Scientist: The target is the ribonuclease P protein component from Candidatus Trichorickettsia mobilis.

Target sequence: MAISSLKNQAAFDKINQKGQRLHSPYCTIVILENVSASLPKYTDHISLGMKVSKKLGNAVIRNKIKRRIRHLIRIIPCYNSLNINLALIFIPKKNFDKVEFATLVNTVSHMLNTKSSLRDR

Starting minibinder sequence: HEEEGLSEEEIERIKREAIRQANIIVLLYKKHGLKQAAKFLEMQIERVKKSGKKRDVYKLKLVVENLIEELREQQ

Co-folded model of the target and the binder:
Amino acid sequence: MAISSLKNQAAFDKINQKGQRLHSPYCTIVILENVSASLPKYTDHISLGMKVSKKLGNAVIRNKIKRRIRHLIRIIPCYNSLNINLALIFIPKKNFDKVEFATLVNTVSHMLNTKSSLRDR
Amino acid sequence: HEEEGLSEEEIERIKREAIRQANIIVLLYKKHGLKQAAKFLEMQIERVKKSGKKRDVYKLKLVVENLIEELREQQ
């Protein structure tokens, strides 16, 4: 599974406009499936963007939050056996850096698991 | 199979979810150690206890079965 960073504001805007929003007490995730413009067809790939507000803390705290998001996303490739390419914007909420890692994994895996059942409506 | 007349589609969805959860547990164990993996599993058990639904018990059984298979093959 490969993870790359979203490079520009246009990519962020497209995902934010067209993606599905998933909410939790600890974060919001905006996800857009089948983003394959420049990616190999049979490779699981996540294009990851982060919106870490300056209100969440100083640079040290924000960098810690970014590291936790990367580790979290590496753990949750729930589609390791699937050829799925995803674009994802991760938006952590207040106190994200203090949440126990297993709790974050549980929360985010649940969010991603239910996205395929939210297509009604 | 013993669930309240679940459709084949629902059964397949439950099986996929169980495989996914088992894989998360294995990755947590490998990357973050037994304590974090056990905490994640405990959360799944608590969810089943609170829901009381037979389909959730079925899913947890499948998670455990897949976890055993993954650990046997990996190590």
């Amino acid at each position: 599974m490969a993870i790359s960073s979203l490079k520009n504001q246009a990519a962020f805007d497209k995902i934010n406009q067209k993606g599905q929003r998933l909410h939790s007490p600890y974060c919001t995730i905006v996800i857009l499936e089948n983003v394959s413009a420049s990616l190999p067809k049979y490779t699981d790939h996540i294009s990851l963007g982060m919106k870490v507000s300056k209100k969440l803390g100083n640079a040290v705290i924000r960098n810690k939050i970014k590291r936790r998001i990367r580790h979290l996303i590496r753990i949750i490739p729930c589609y390791n056996s699937l050829n799925i390419n995803l674009a994802l914007i991760f938006i952590p909420k207040k106190n994200f850096d203090k949440v126990e890692f297993a709790t974050l994994v549980n929360t985010v895996s649940h969010m991603l698991n239910t996205k395929s059942s939210l297509r009604d409506r | 199979h013993e669930e309240e007349g679940l459709s084949e589609e629902e059964i397949e969805r439950i099986k996929r979810e169980a495989i996914r959860q088992a894989n998360i547990i294995v990755l947590l164990y490998k990357k973050h150690g037994l304590k974090q993996a056990a905490k994640f599993l405990e959360m799944q058990i608590e969810r089943v206890k609170k829901s009381g639904k037979k389909r959730d018990v079925y899913k947890l059984k499948l998670v455990v079965e897949n976890l055993i298979e993954e650990l046997r093959e990996q190590q």

Colleague: All structures and binding effects here are computed by a model rather than measured.

Scientist: The first design changes the binder by E17K, R20L and Q44K. What happens?

Colleague: Predicted binding is essentially unchanged, so the starting design remains the incumbent, our best so far. Binder Lys17 loses the hydrogen bond that glutamate makes to target Asn113, and Leu20 rests against target Tyr79 instead of Cys78 and Asn113. Binder Lys44 preserves a hydrogen bond to target Asn106. The binder shifts position, with no net benefit.

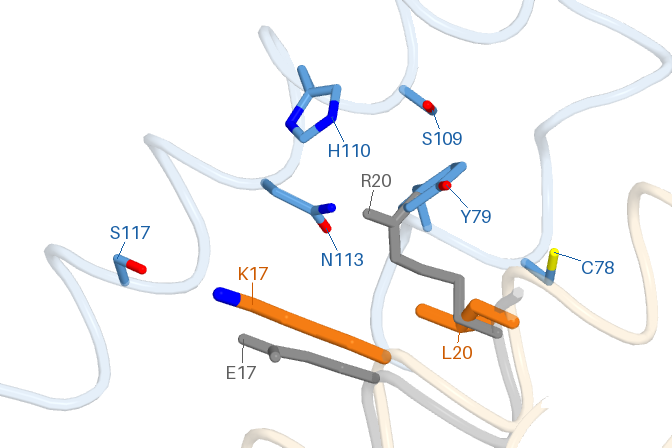
R20L and E17K near target Cys78, Tyr79 and Asn113, with old side chains in gray, new ones in orange and target residues in blue. In every panel, a dashed line is a polar contact in that particular model; the text goes by what most predictions agree on, which may be fewer bonds.

Scientist: What about F40L, in the binder's second helix?

Colleague: It is predicted to diminish binding. Binder Phe40 lies against Val105 and Asn106 on a target helix, and with leucine the model cannot place the binder reliably. Leucine is also hydrophobic, so the size or flat shape of the ring probably matters. Phe40 stays.

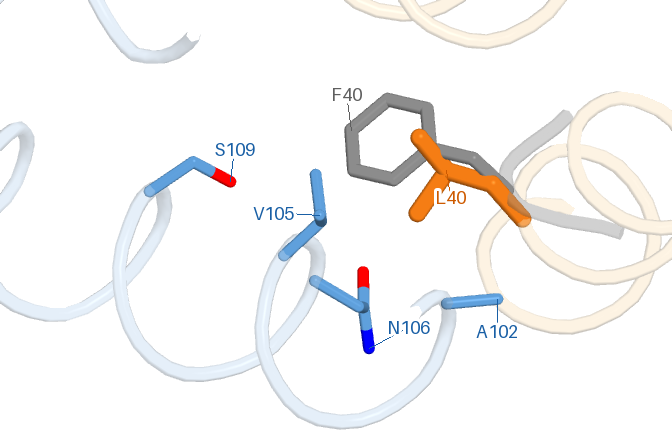
F40L beside target Val105 and Asn106.

Scientist: And H32Y, in the first helix?

Colleague: That is predicted to be harmless, but it brings no gain and is not kept. Binder His32 touches target Ile75 and Phe101. The longer tyrosine retains the Phe101 contact and reaches target His71 with a hydrogen bond, but leaves Ile75. Binder Arg20 also picks up target Pro77. These gains and losses may cancel.

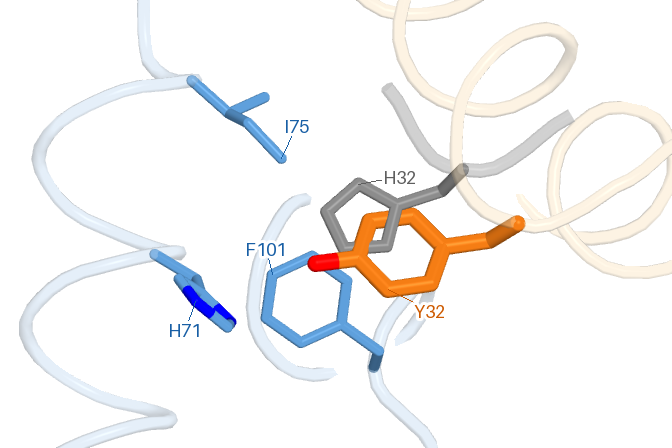
H32Y with target His71, Ile75 and Phe101.

Scientist: How does R20Y fare?

Colleague: The modelled interaction is about as strong as before, and the incumbent stands. Binder Arg20 lies along target Cys78 and Asn113, whereas tyrosine sits against Pro77 in a target loop. Aromatic rings often pair well with proline, but here that seems only to replace what is lost.

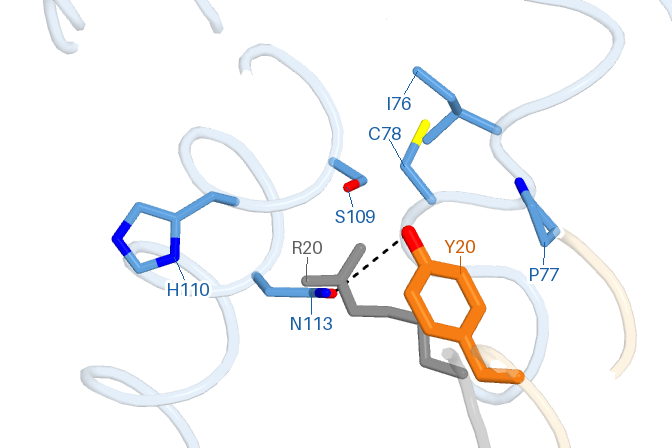
R20Y near target Pro77, Cys78 and Asn113.

Scientist: Suppose H32N and R47D go in together.

Colleague: The calculation disfavors the pair, so neither is retained. In the incumbent, binder His32 contacts target Ile75 and Phe101, while binder Arg47 only grazes target His110. The variant has no dependable bound arrangement. Small, polar asparagine may cover the hydrophobic patch poorly, but the charge reversal at position 47 could also contribute.

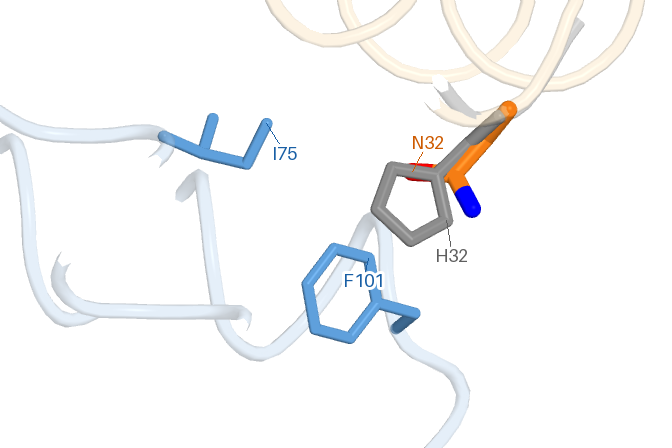
H32N overlaid on the incumbent's pose, beside target Ile75 and Phe101.

Scientist: What does M43H do in the second helix?

Colleague: It is predicted to boost binding, and this design becomes the incumbent. Binder Met43 touches target Ala102, Thr103 and Asn106. Histidine keeps the latter two contacts and adds a hydrogen bond to Thr103, so a polar ring plausibly suits these polar neighbors. The gain comes despite binder Arg13 now approaching the like-charged target Arg119.

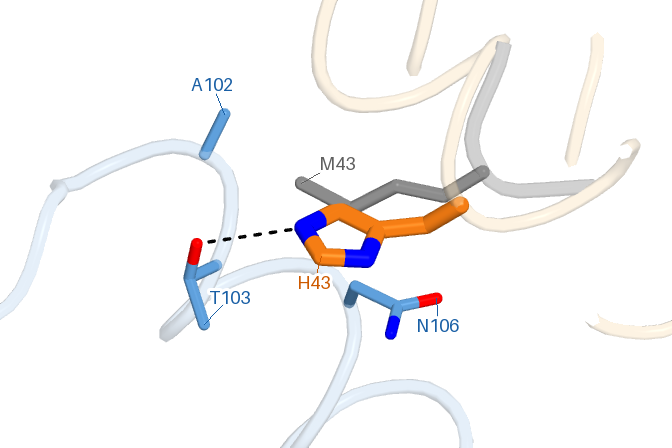
M43H with target Ala102, Thr103 and Asn106.

Scientist: From that design, what follows from K39M with H43N?

Colleague: Predicted binding is sharply reduced, and both are dropped. Binder Lys39 normally rests on target Glu100 and Ala102, while binder His43 hydrogen-bonds to target Thr103. With the substitutions, the binder's placement becomes uncertain. Methionine removes a positive charge near the glutamate and asparagine has less reach than histidine, but their effects cannot be separated.

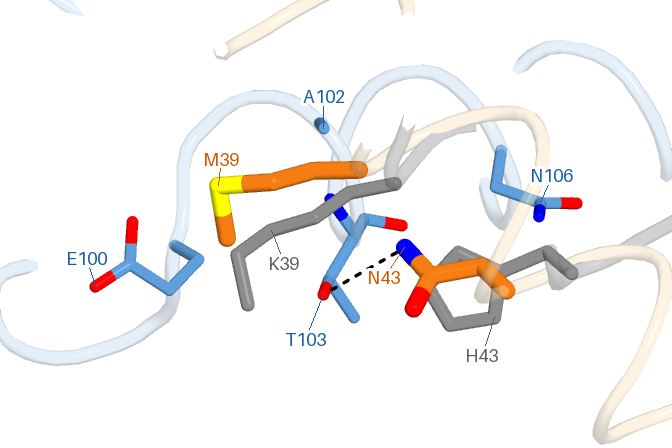
H43N and K39M near target Glu100, Ala102, Thr103 and Asn106.

Scientist: How about L27V, F40W and H43F together?

Colleague: The modelled interaction gets much weaker, leaving the incumbent in place. Binder Leu27 ordinarily contacts target Ile75, while binder Phe40 and His43 sit around target Asn106. No trustworthy complex emerges for the variant. Valine may be too short, tryptophan may be too bulky, and phenylalanine cannot make histidine's hydrogen bond to target Thr103. Any of these could matter.

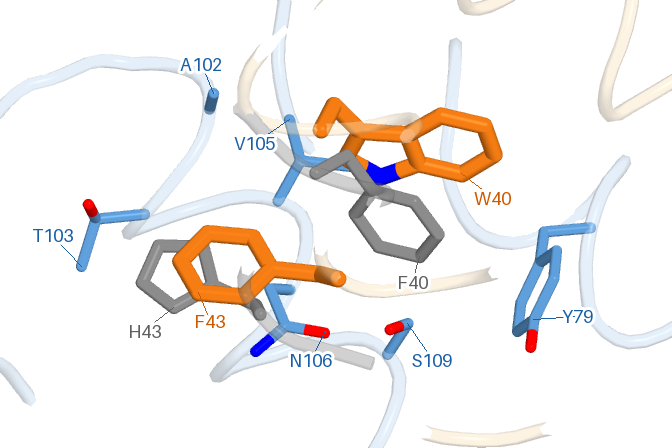
F40W and H43F beside target Thr103, Val105 and Asn106.

Scientist: What is the prediction for R16A with Q36D?

Colleague: They are strongly disfavored by the calculation and are not kept. Binder Arg16 has no consistent partner, but binder Gln36 hydrogen-bonds to target Glu100 and the backbone of Ala102. Aspartate is shorter and would bring a negative charge near that glutamate. This makes Q36D the likelier cause, though it is not tested alone and the variant's geometry is unresolved.

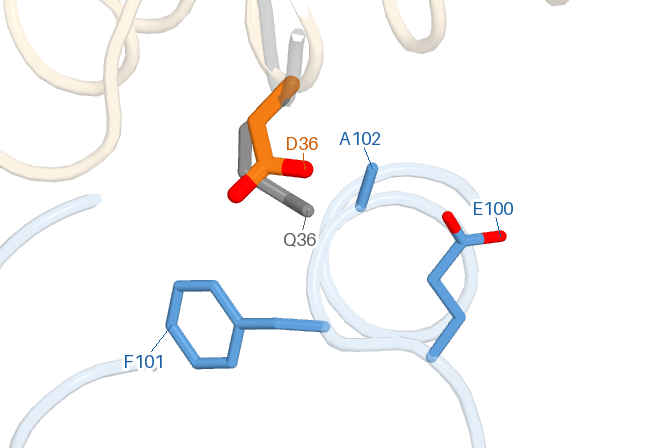
Q36D with target Glu100, Phe101 and Ala102.

Scientist: The next design combines L27R, H32Y and K61H. How does it compare?

Colleague: Predicted binding is improved, and all three pass into the new incumbent. Like leucine, binder Arg27 lies against target Ile75, but it also hydrogen-bonds to that residue's backbone and reaches target Pro77. Arginine offers both a hydrocarbon stem and a polar tip. Binder Tyr32 keeps histidine's contact with target Phe101, adding Ile75 and a hydrogen bond to His71. Binder position 61, in the third helix, has no lasting contact either way. H32Y alone is neutral in the starting design, which hints at a role for Arg27 without isolating it.

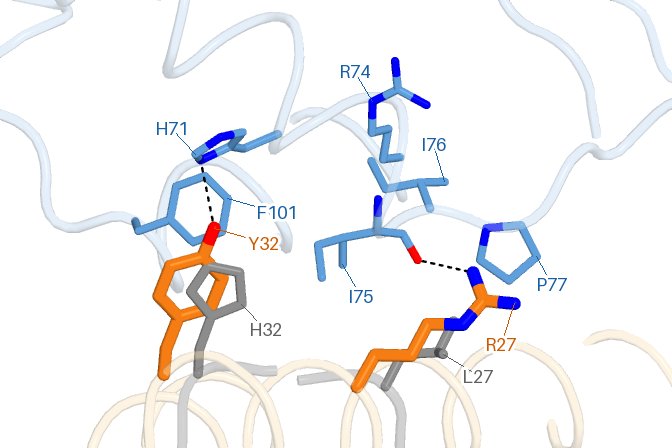
H32Y and L27R near target His71, Ile75, Pro77 and Phe101.

Scientist: What happens with H43G?

Colleague: It is predicted to be harmful, so His43 stays. Here the binder's histidine hydrogen-bonds to target Thr103 and Asn106, whereas glycine, with no side chain, scarcely reaches Asn106. The backbone of binder Phe40 gains a hydrogen bond to Asn106, apparently too little compensation in this design.

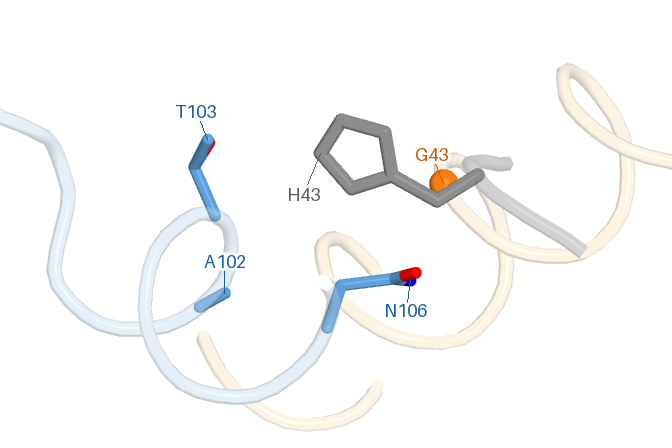
H43G beside target Ala102, Thr103 and Asn106.

Scientist: And Q44E, one position along?

Colleague: The modelled interaction gets stronger, and Glu44 joins the incumbent. Binder Gln44 hydrogen-bonds to target Asn106. Glutamate preserves that bond and also meets target His110, through both packing and a hydrogen bond. Binder Gln21 and Arg47 gain hydrogen bonds to His110 too. The carboxylate, a good acceptor, may help organize a polar network around that histidine.

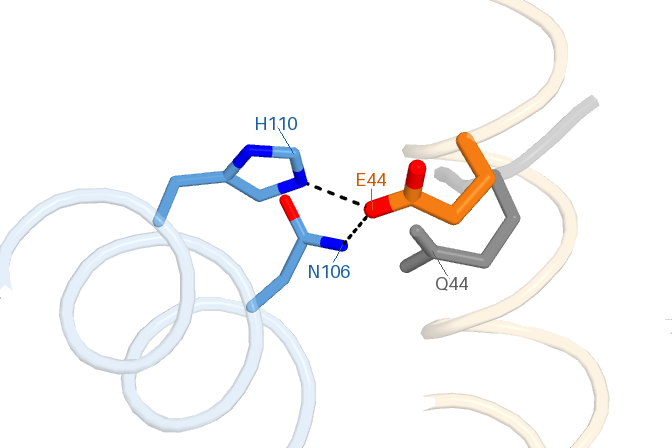
Q44E with target Asn106 and His110.

Scientist: What about R16Y combined with F40T?

Colleague: That is predicted to diminish binding greatly, and the incumbent stands. Binder Arg16 now forms a salt bridge with target Asp120, which tyrosine cannot reproduce, and threonine offers much less surface than binder Phe40 to target Val105 and Asn106. Either loss could explain why the model finds no convincing fit.

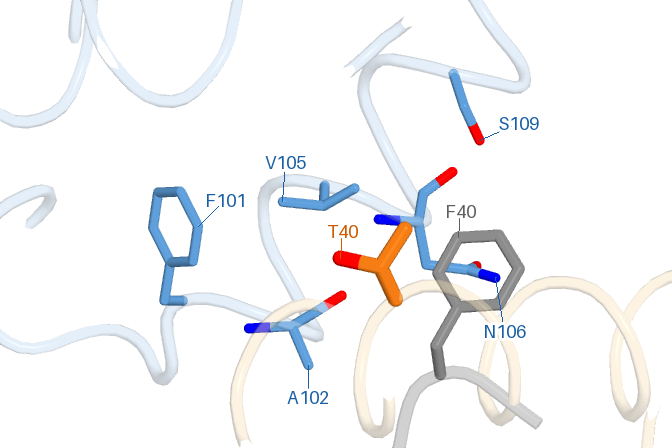
F40T overlaid on the incumbent's pose, near target Val105 and Asn106.

Scientist: How do R20T and I24W fare in the first helix?

Colleague: The calculation strongly disfavors them, so neither carries forward. Binder Arg20 hydrogen-bonds to the backbone of target Cys78, and binder Ile24 nestles against target Ile76 and Pro77. Threonine may fall short of this loop, while tryptophan may crowd it. The variant cannot be positioned with confidence, so both explanations are tentative.

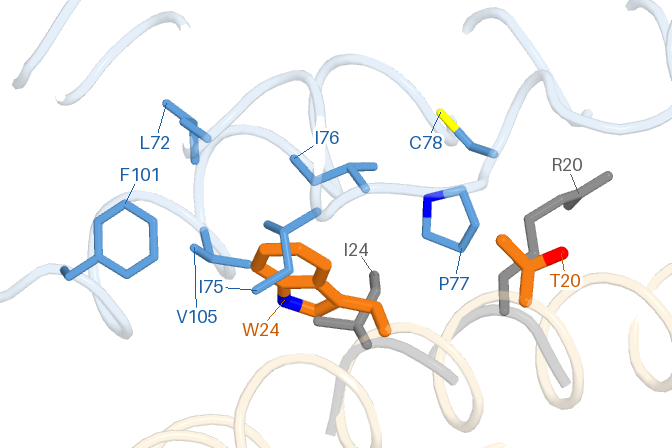
I24W and R20T overlaid on the incumbent's pose, beside target Ile76, Pro77 and Cys78.

Scientist: What does K39I do?

Colleague: Predicted binding is greatly reduced, and the incumbent keeps its lysine. Binder Lys39 touches target Ala102, while the isoleucine variant has no well-defined binding position. Lost charge or a branched side chain might be awkward in this particular sequence, but that modest contact does not explain so large an effect.

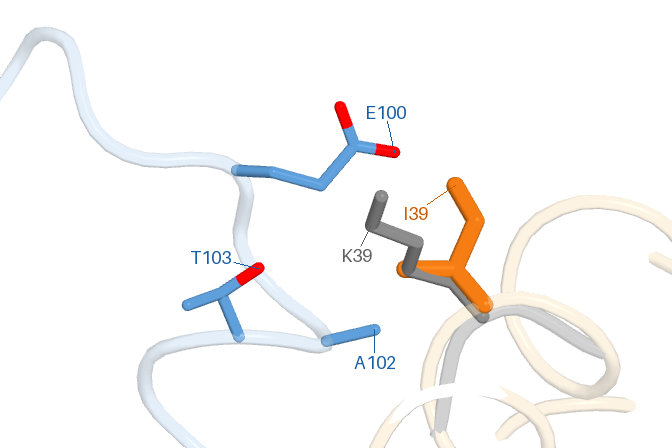
K39I overlaid on the incumbent's pose, near target Glu100, Ala102 and Thr103.

Scientist: And the combination of R27Y, K39V and F40H?

Colleague: It is predicted to be very harmful and is set aside. Binder Tyr27 still touches target Ile75 but lacks arginine's bond to its backbone. Binder Val39 stays on target Ala102, and binder His40 keeps phenylalanine's partners while adding hydrogen bonds to target Asn106. Elsewhere, binder Gln21, Ile24 and Leu28 lose interactions with target His110, Ile76 and Ile75, respectively. The new bonds apparently cannot offset a loosened first helix, though no single substitution can be blamed.

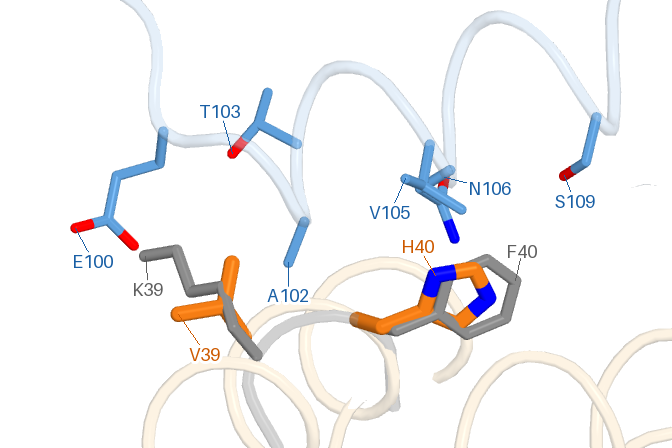
F40H and K39V with target Ala102, Val105 and Asn106.

Scientist: What happens when E17L accompanies K39I?

Colleague: The pair is predicted to be helpful, and both enter the incumbent. Binder Glu17 has no stable contact at this stage, and leucine only brushes target Asn113. Binder Ile39 keeps lysine's contact with target Ala102 and adds Glu100, which also gains a salt bridge from binder Lys35. That lysine may supply the charge this region suits. Since K39I alone is strongly disfavored, E17L appears to change how it is tolerated, although Leu17's faint contact does not reveal how.

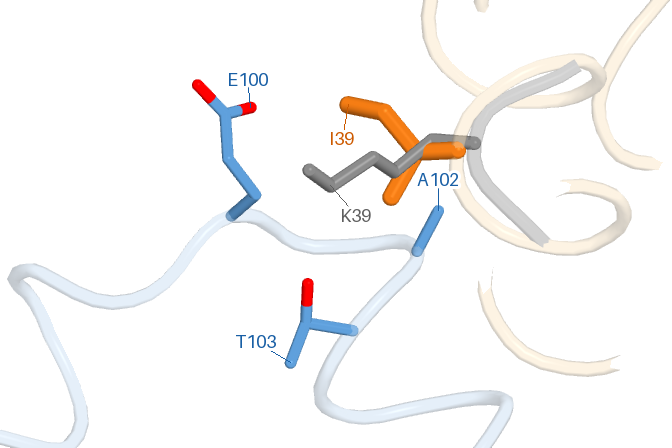
K39I beside target Glu100, Ala102 and Thr103.

Scientist: How about N23A with Q74M?

Colleague: Predicted binding is about the same, so the incumbent remains. Binder Asn23 only skims target Pro77, and alanine makes no persistent contact. Binder position 74, in a loop, has no regular partner as glutamine or methionine. Both positions seem peripheral.

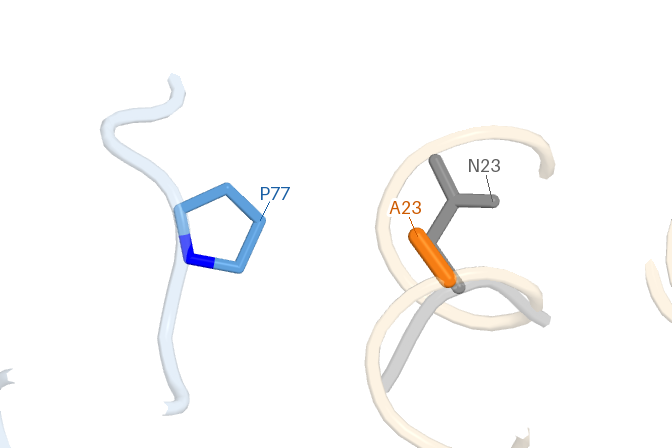
N23A near target Pro77.

Scientist: What does H43G do in this incumbent?

Colleague: This time it is predicted to be harmless, though without a gain it is not adopted. Glycine again gives up the hydrogen bond to target Thr103 and most contact with Asn106, while the backbone of binder Phe40 bonds to Asn106. Binder Glu44 also gains packing against target His110. The network around Glu44, absent when H43G is disfavored, may make His43 less necessary, but the two backgrounds also differ at positions 17 and 39.

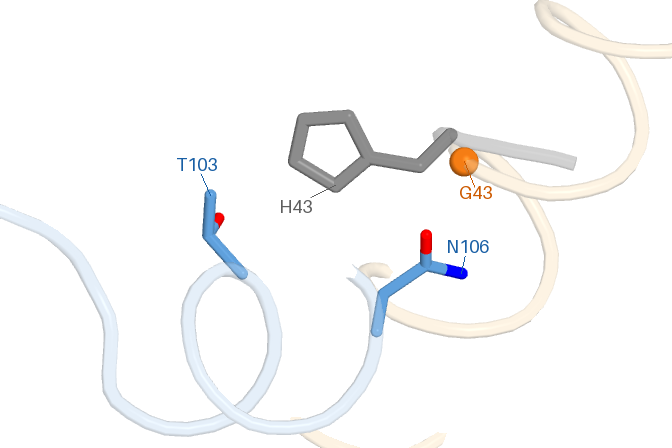
H43G with target Thr103 and Asn106.

Scientist: Which design comes out best overall?

Colleague: The one carrying E17L, L27R, H32Y, K39I, M43H, Q44E and K61H. Its predicted binding is greatly improved over the start, and its interface is modelled with confidence.

Final sequence: HEEEGLSEEEIERIKRLAIRQANIIVRLYKKYGLKQAAIFLEHEIERVKKSGKKRDVYKLHLVVENLIEELREQQ

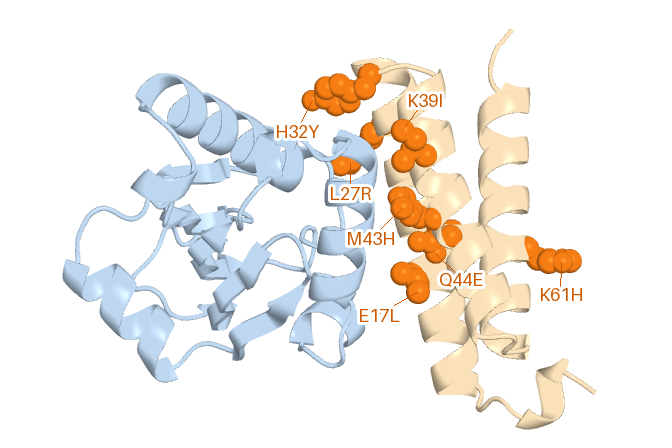
The whole final complex, with the target in pale blue, the binder in pale orange and side chains that differ from the start as orange spheres.

Scientist: So what does this target want from a binder?

Colleague: The predictions favor hydrophobic packing bordered by hydrogen bonds, delivered by two helices. On the binder's first helix, Arg20, Ile24 and Arg27 follow the target from Ile75 to Cys78, with the long Arg27 bonding to its backbone. Binder Leu28 and Tyr32 cover target Ile75 and Phe101, and the tyrosine also bonds to target His71.

On the second helix, they favor phenylalanine at binder position 40, against target Val105 and Asn106, with polar residues nearby. Binder Gln36 bonds to target Glu100 and the Ala102 backbone, and binder Glu44 and Arg47 to target Asn106 and His110. Binder His43 suits target Thr103, though it is dispensable in the final design. Isoleucine at binder position 39 is favored only alongside Leu17, in a complex where binder Lys35 pairs with target Glu100.

The predictions argue against replacing binder Phe40, even with leucine. Aspartate at 36, tryptophan at 24 and asparagine at 32 also call for caution, though each is disfavored only in combination with another substitution. Positions 39 and 43 show that a substitution's predicted effect can change with the rest of the binder.